Researcher: The target is the bacterial sensory rhodopsin transducer: MLNRQNKLKGKNMEKHGKRIWFFPDGDRPPFGDSPLKGHESVVVLNPNKEQAVIKITFYYEDKDPVVTDEIVVEAERVCCMKTHEKKYFKEKTQPLETQYALKVESSVPVIVQYGRLDSRQTNLAYYTVMGYAED

The starting binder is a nanobody, numbered sequentially along its chain: QVQLQESGGGLVQPGGSLRLSCAASGSISSIVLMGWYRQAPGKQREQVATITSGGSTKYADSVKGRFTISRDNAKNTVYLQMNSLKPEDTAVYYCNAVYRSEDGRYGKSWGQGTQVTVSS

In silico complex, binder last:
């Protein structure tokens, strides 16, 4: 049994990550003409010794938000989810070249990064961002 | 709110079997993940087995092939069948549930724990 006393004795001095993360500038690029295919990724690092249960909300300029089914990130693992992959998002993959934002909610504190590779031009455009995080 | 009650621990000889039970009550329809964790004296707590509301299971490498997690929806109970027990399995075993509360946030509940001792 884990009670408050046992949890406090377990050296609960440092926690990593946050439970809620926002990324206000989503935009799924097409694959492009480069051998390096354009994509977006939402990357979740779960540093905990228990599974993280994740839910993602997509916000749009002109329609109501869409919420994903729960996604599980295993203890002490990383999960890289590309926004076109039906494996993670099923029918809720993001449309091409549409401005949106996303919120990631987790059952335990996690660390989340967003990345985008746009490969439609010879000089590829790539960036990553850690987003805005809160508990 | 979800309340959890474990049972089924005890003293058993190496090679023996035990079945742990975890009965859930309260807001049971909001549970998204249940599982078993264990903590041996002087060690960190570790995940043993989990089961999602959709029935997908996961096991620690040290227990694969020996332990089985299962769910009885009619009784709102999750079981851990432990076969071929070894002295290394000696620990307090805790049930855990992750649930989604009415405000949309995730909550967690833990049982009080049940002692499993494997000794000749």
């Amino acid at each position: 049994m884990l009670n408050r006393q046992n949890k406090l004795k377990g050296k609960n001095m440092e926690k990593h990550g946050k439970r809620i993360w926002f990324f206000p500038d989503g935009d799924r690029p097409p694959f492009g003409d480069s051998p390096l295919k354009g994509h977006e990724s939402v990357v979740v690092l779960n540093p905990n010794k228990e599974q993280a249960v994740i839910k993602i909300t997509f916000y749009y300029e002109d329609k109501d938000p869409v919420v994903t089914d729960e996604i599980v990130v295993e203890a002490e693992r990383v999960c890289c989810m590309k926004t076109h992959e039906k494996k993670y998002f099923k029918e809720k993959t993001q449309p091409l070249e549409t401005q949106y934002a996303l919120k990631v909610e987790s059952s335990v504190p996690v660390i989340v990064q967003y990345g985008r590779l746009d490969s439609r031009q010879t000089n590829l455009a790539y960036y990553t961002v850690m987003g805005y995080a809160e508990d | 709110q979800v309340q959890l009650q474990e049972s089924g621990g005890g003293l058993v000889q190496p090679g023996g079997s035990l079945r742990l039970s975890c009965a859930a009550s309260g807001s049971i329809s909001s549970i998204v993940l249940m599982g078993w964790y264990r903590q041996a004296p002087g060690k960190q707590r570790e995940q043993v087995a989990t089961i999602t509301s959709g029935g997908s299971t996961k096991y620690a490498d040290s227990v694969k092939g020996r332990f089985t997690i299962s769910r009885d929806n009619a009784k709102n109970t999750v079981y851990l069948q432990m076969n071929s027990l070894k002295p290394e399995d000696t620990a307090v075993y805790y049930c855990n549930a992750v649930y989604r509360s009415e405000d949309g946030r995730y909550g967690k509940s833990w049982g009080q724990g049940t002692q499993v001792t494997v000794s000749s």

How does it sit?

Modeller: The structures and binding effects, however plausible, are computed rather than measured. Binder Y106, in the CDR3 loop, lies against target V53, E70, S106 and S107 and hydrogen-bonds to E70. Binder K108 forms a salt bridge with target E50, while binder L33, Q47 and T50 gather around target Q51. This design is our first reference, and any favored variant replaces it.

Researcher: What do the binder mutations V32I and R105W do?

Modeller: They are predicted to destabilize the complex. V32 in CDR1 only grazes target V53 and E70, as R105 in CDR3 does target I20 and D135. The bulkier variant has no reliable pose, and such light contacts don't explain the loss.

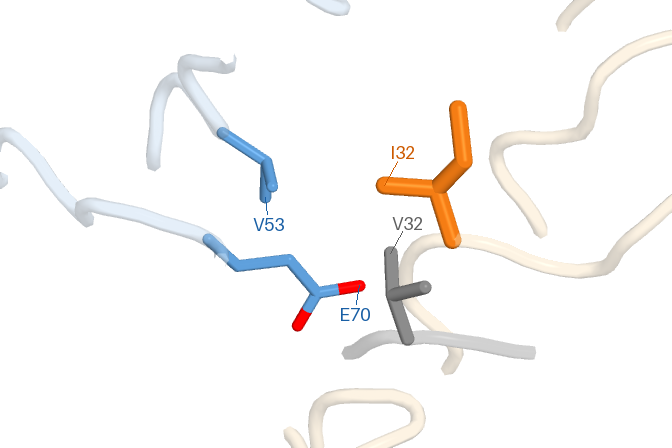
V32I near target V53 and E70, with the old side chain gray, the new one orange and target residues blue. These views use one predicted model apiece and draw its polar contacts as dashes; the text counts only contacts that most of the models share.

Researcher: And Y106F with K108R?

Modeller: The prediction is essentially unchanged, so the reference stays. In a shifted pose, F106 keeps a ring against target V53, S106 and S107 but lacks the hydroxyl that bonds to E70. R108 preserves the positive charge and the salt bridge to target E50.

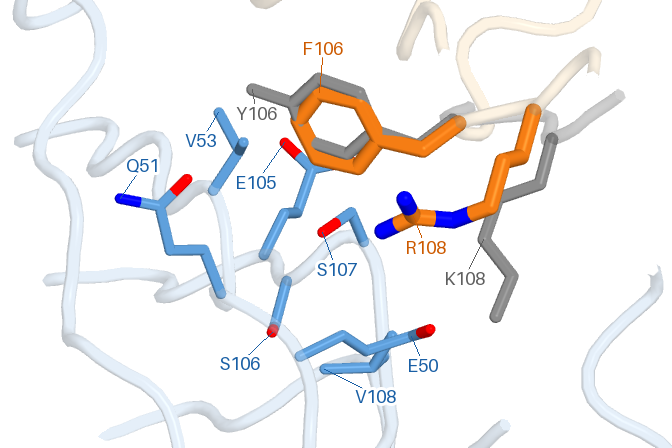
Y106F and K108R beside target E50, V53, S106 and S107.

Researcher: What about Y106P with K108R?

Modeller: That is a predicted loss, with no dependable pose. Since K108R also appears in the neutral variant, the difference points to proline, which removes the aromatic ring and may constrain the loop.

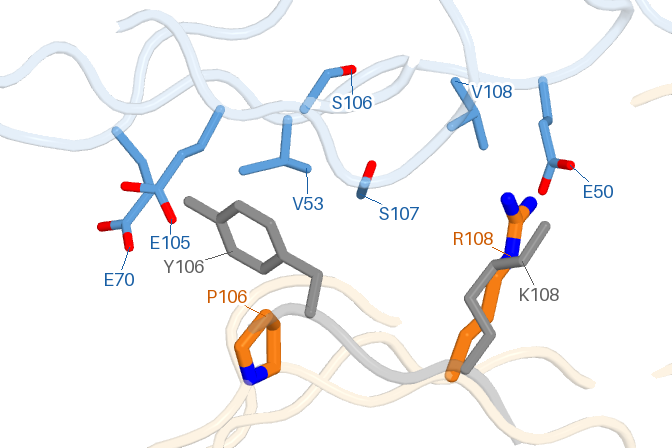
Y106P and K108R laid onto the reference pose, near target E50, V53 and E70.

Researcher: Y106E with K108V?

Modeller: The calculation disfavors it. Its placement is uncertain, but glutamate could repel target E70, and valine cannot replace lysine's salt bridge to target E50.

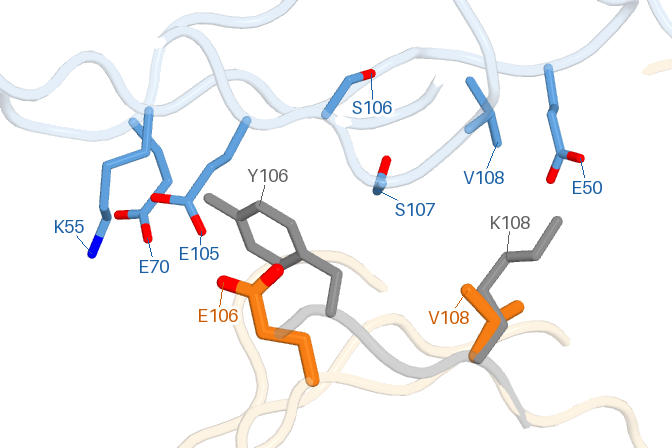
Y106E and K108V overlaid on the reference pose, near target E50 and E70.

Researcher: How do K58D and Y106R fare?

Modeller: They are predicted to destabilize binding. K58 in CDR2 rests against target E74, which might repel aspartate, while arginine may fit tyrosine's site poorly. Without a trustworthy pose, both remain inferences.

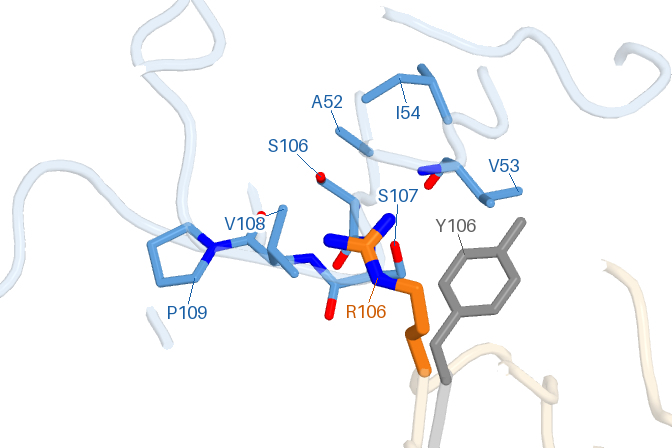
Y106R laid onto the reference pose, among target V53, I54, S106 and S107.

Researcher: What happens with K58Y and K108H?

Modeller: The pair gives a predicted gain and becomes the reference. Y58 lies against target Q51 instead of E74, and H108 trades the target E50 salt bridge for a hydrogen bond to the S107 backbone. The pose shifts, bringing binder V32 against target E70 and letting binder Y37 hydrogen-bond to target E50, though some packing is lost elsewhere. The benefit may come from this reseating as a whole.

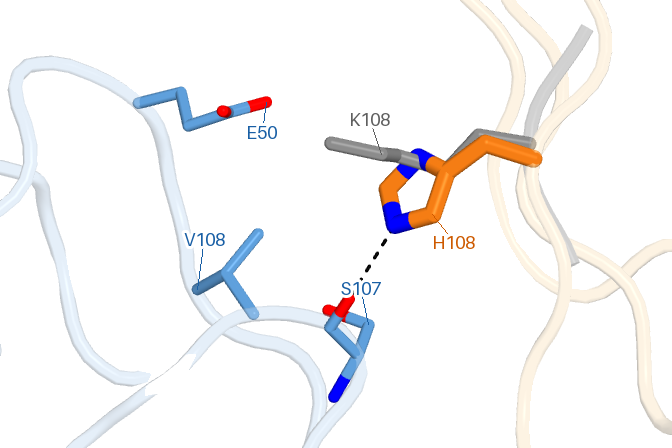
K108H with target E50, S107 and V108.

Researcher: And I28V with G104D?

Modeller: This variant is favored, and both mutations carry forward. Position 28 in CDR1 has no lasting target contact either way. D104 keeps glycine's backbone hydrogen bond to target K55 and adds a salt bridge to it, a plausible source of the gain. Framework R45 also meets target M13.

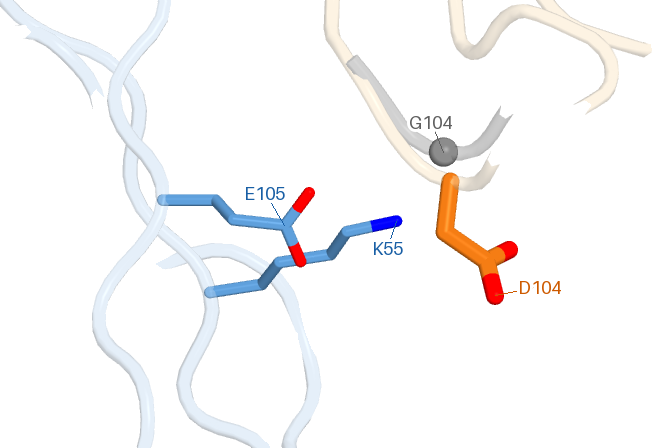
G104D beside target K55 and E105.

Researcher: What about L33E with Y58K?

Modeller: A large predicted loss follows, with no credible pose. L33 covers target V53, a hydrophobic strand residue that probably suits a carboxylate poorly. Restoring lysine at 58 also removes the ring lying against target Q51.

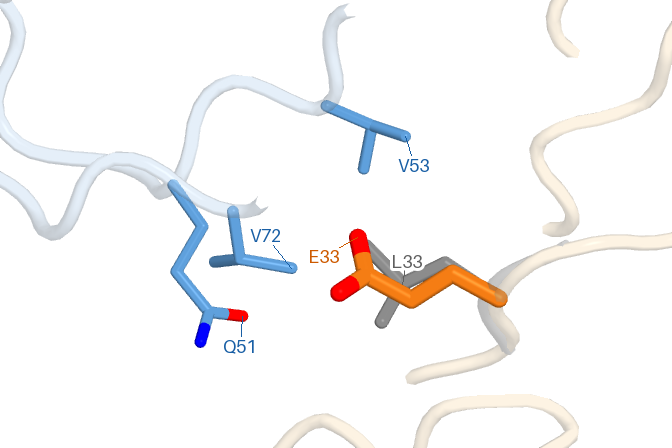
L33E overlaid on the reference pose, near target Q51, V53 and V72.

Researcher: Y58H with H108D?

Modeller: These are strongly disfavored. The variant cannot be placed reliably, but histidine offers target Q51 a smaller ring, and aspartate may lose the bond to the target S107 backbone while bringing negative charge near E50.

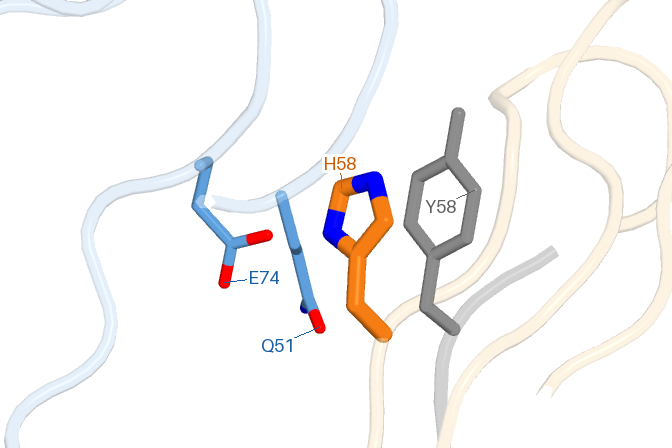
Y58H with target Q51 and E74.

Researcher: And Y58V with D103T?

Modeller: They are predicted to destabilize the complex greatly. V58 still touches target Q51, though with a smaller side chain, and T103 loses aspartate's glancing contact with target E105. Binder D104 loses its backbone bond to target K55, and binder R45 leaves target M13, so the effect may spread beyond the mutated sites.

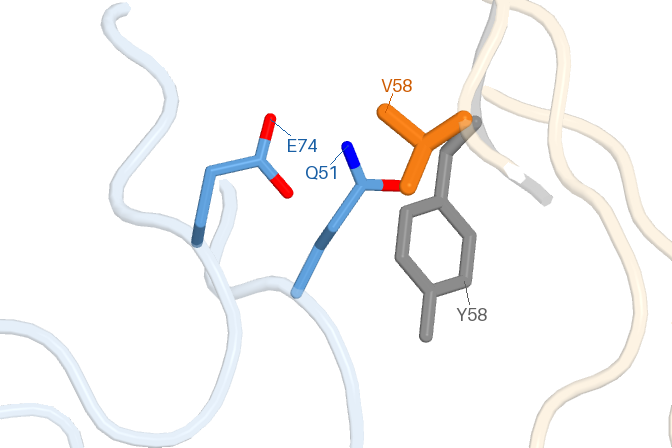
Y58V with target Q51 and E74.

Researcher: What do L33M and V98I do?

Modeller: They are predicted to stabilize the complex, making this the reference. M33 keeps a hydrophobic contact with target V53, and I98 in CDR3 settles against target S107, which valine only brushes. Fuller packing may explain the gain, even though binder R45 loses target M13.

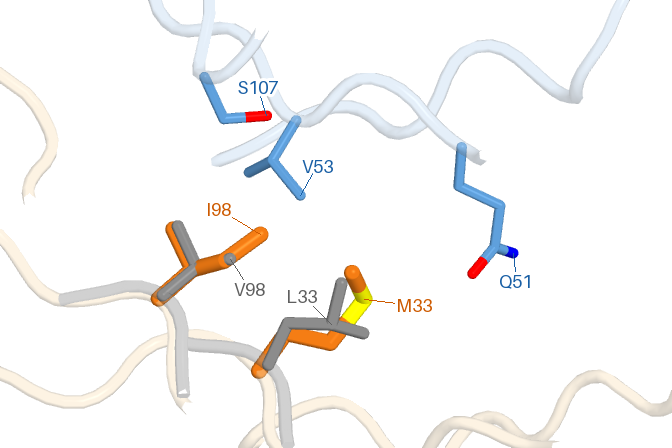
L33M and V98I beside target Q51, V53 and S107.

Researcher: How about S53R with R100Y?

Modeller: The result is a predicted loss. Binder position 53 in CDR2 makes no persistent contact before or after. Y100 lies against target K55 and hydrogen-bonds to E105, but gives up arginine's salt bridge to target E70. The bridge from binder D104 to target K55 also disappears.

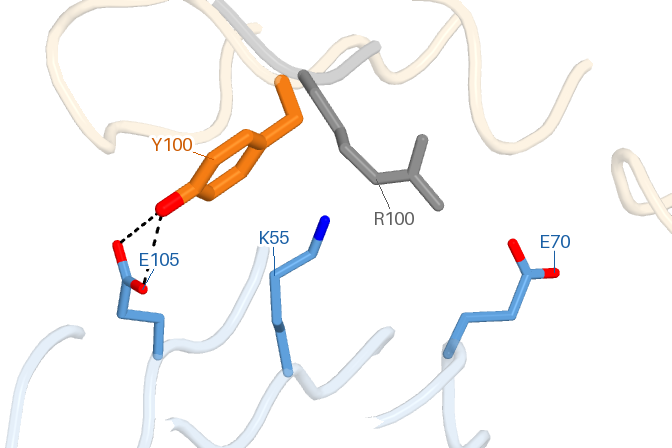
R100Y among target K55, E70 and E105.

Researcher: V32K with T50Y?

Modeller: The calculation strongly disfavors them and finds no convincing pose. Binder V32 sits against target E70, and binder T50 hydrogen-bonds to target Q51. Lysine might complement that glutamate, but either larger side chain could crowd the interface.

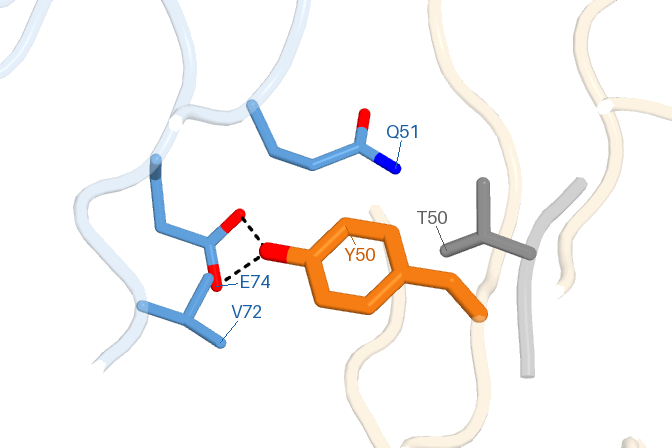
T50Y near target Q51, V72 and E74.

Researcher: And S53R with Y106F?

Modeller: This variant is predicted to destabilize binding. R53 gains a salt bridge to target E70, while F106 keeps its packing but loses the hydrogen bond to that residue. The hydroxyl may matter here, though Y106F with K108R is neutral in the starting design, so S53R could also be responsible.

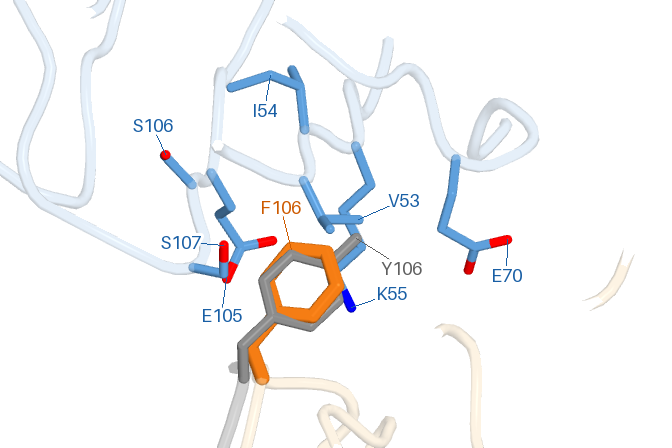
Y106F among target V53, I54, K55 and E70.

Researcher: What about M34V with R100Y?

Modeller: It is disfavored. Neither residue at binder position 34 steadily contacts the target. Y100 again bonds to target E105, while the salt bridges to target E70 and K55 vanish. The repetition implicates R100Y, although it never appears alone.

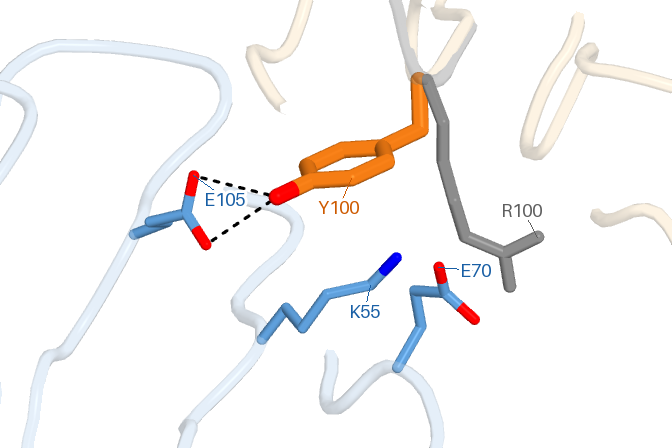
R100Y beside target K55, E70 and E105.

Researcher: Y106L with S109G?

Modeller: The predicted loss is large. Leucine touches only target E105 and S106, abandoning tyrosine's contacts with target V53, I54, K55, E70 and S107. The salt bridges from binder R100 and D104 go too. Glycine removes just a faint contact with target Q5, but might loosen the loop.

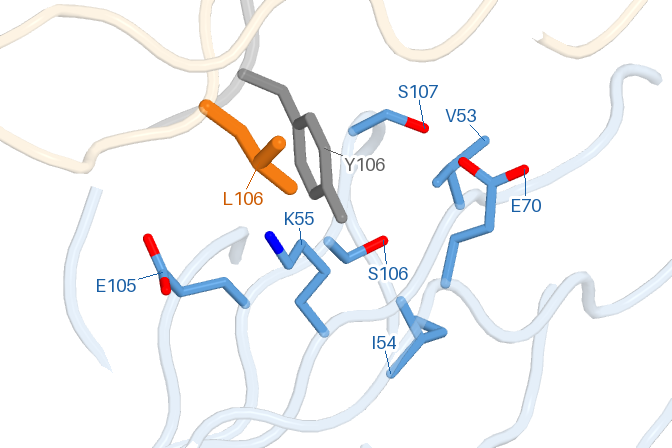
Y106L with target V53, E70, E105 and S106.

Researcher: And R105I with Y106L?

Modeller: They are predicted to destabilize the complex severely, leaving no reliable pose. In the reference, binder R105 rests on target I20, pairs with E134 and hydrogen-bonds to the D135 backbone. Isoleucine's side chain can supply neither polar interaction, and leucine again removes the ring at 106.

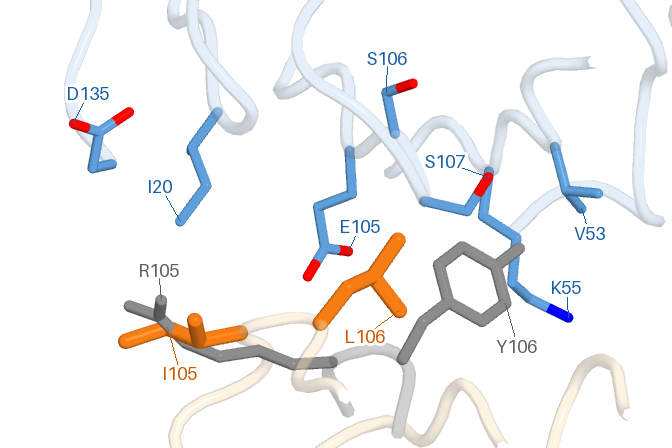
R105I and Y106L near target I20, V53, S106 and D135.

Researcher: Which design is best overall?

Modeller: The one carrying I28V, L33M, K58Y, V98I, G104D and K108H. It shows a large predicted gain over the start, with a confidently modelled interface: QVQLQESGGGLVQPGGSLRLSCAASGSVSSIVMMGWYRQAPGKQREQVATITSGGSTYYADSVKGRFTISRDNAKNTVYLQMNSLKPEDTAVYYCNAIYRSEDDRYGHSWGQGTQVTVSS

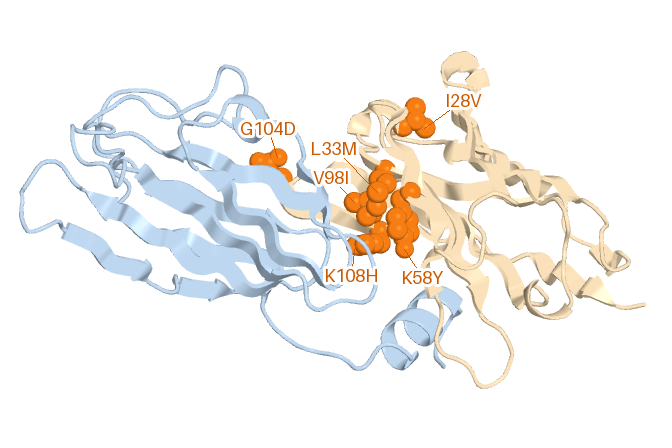
The final complex, with the target pale blue, the binder pale orange and side chains that differ from the start as orange spheres.

Researcher: What does this target want from a binder?

Modeller: The predictions favor an aromatic residue at binder 106, with tyrosine covering target V53 to K55 and bonding to E70. They favor hydrophobic M33 and I98 against target V53 and S107, Y58 against target Q51, and H108 bonded to the target S107 backbone. The preferred design also matches charges, pairing binder R100, D104 and R105 with target E70, K55 and E134, respectively.

Because the mutations come in pairs, most individual preferences are inferred. With that caution, the predictions argue against nonaromatic residues at binder 106, acids at 33, 58 or 108, a smaller residue at 58, added bulk at 32 and 50, and giving up those CDR3 salt bridges.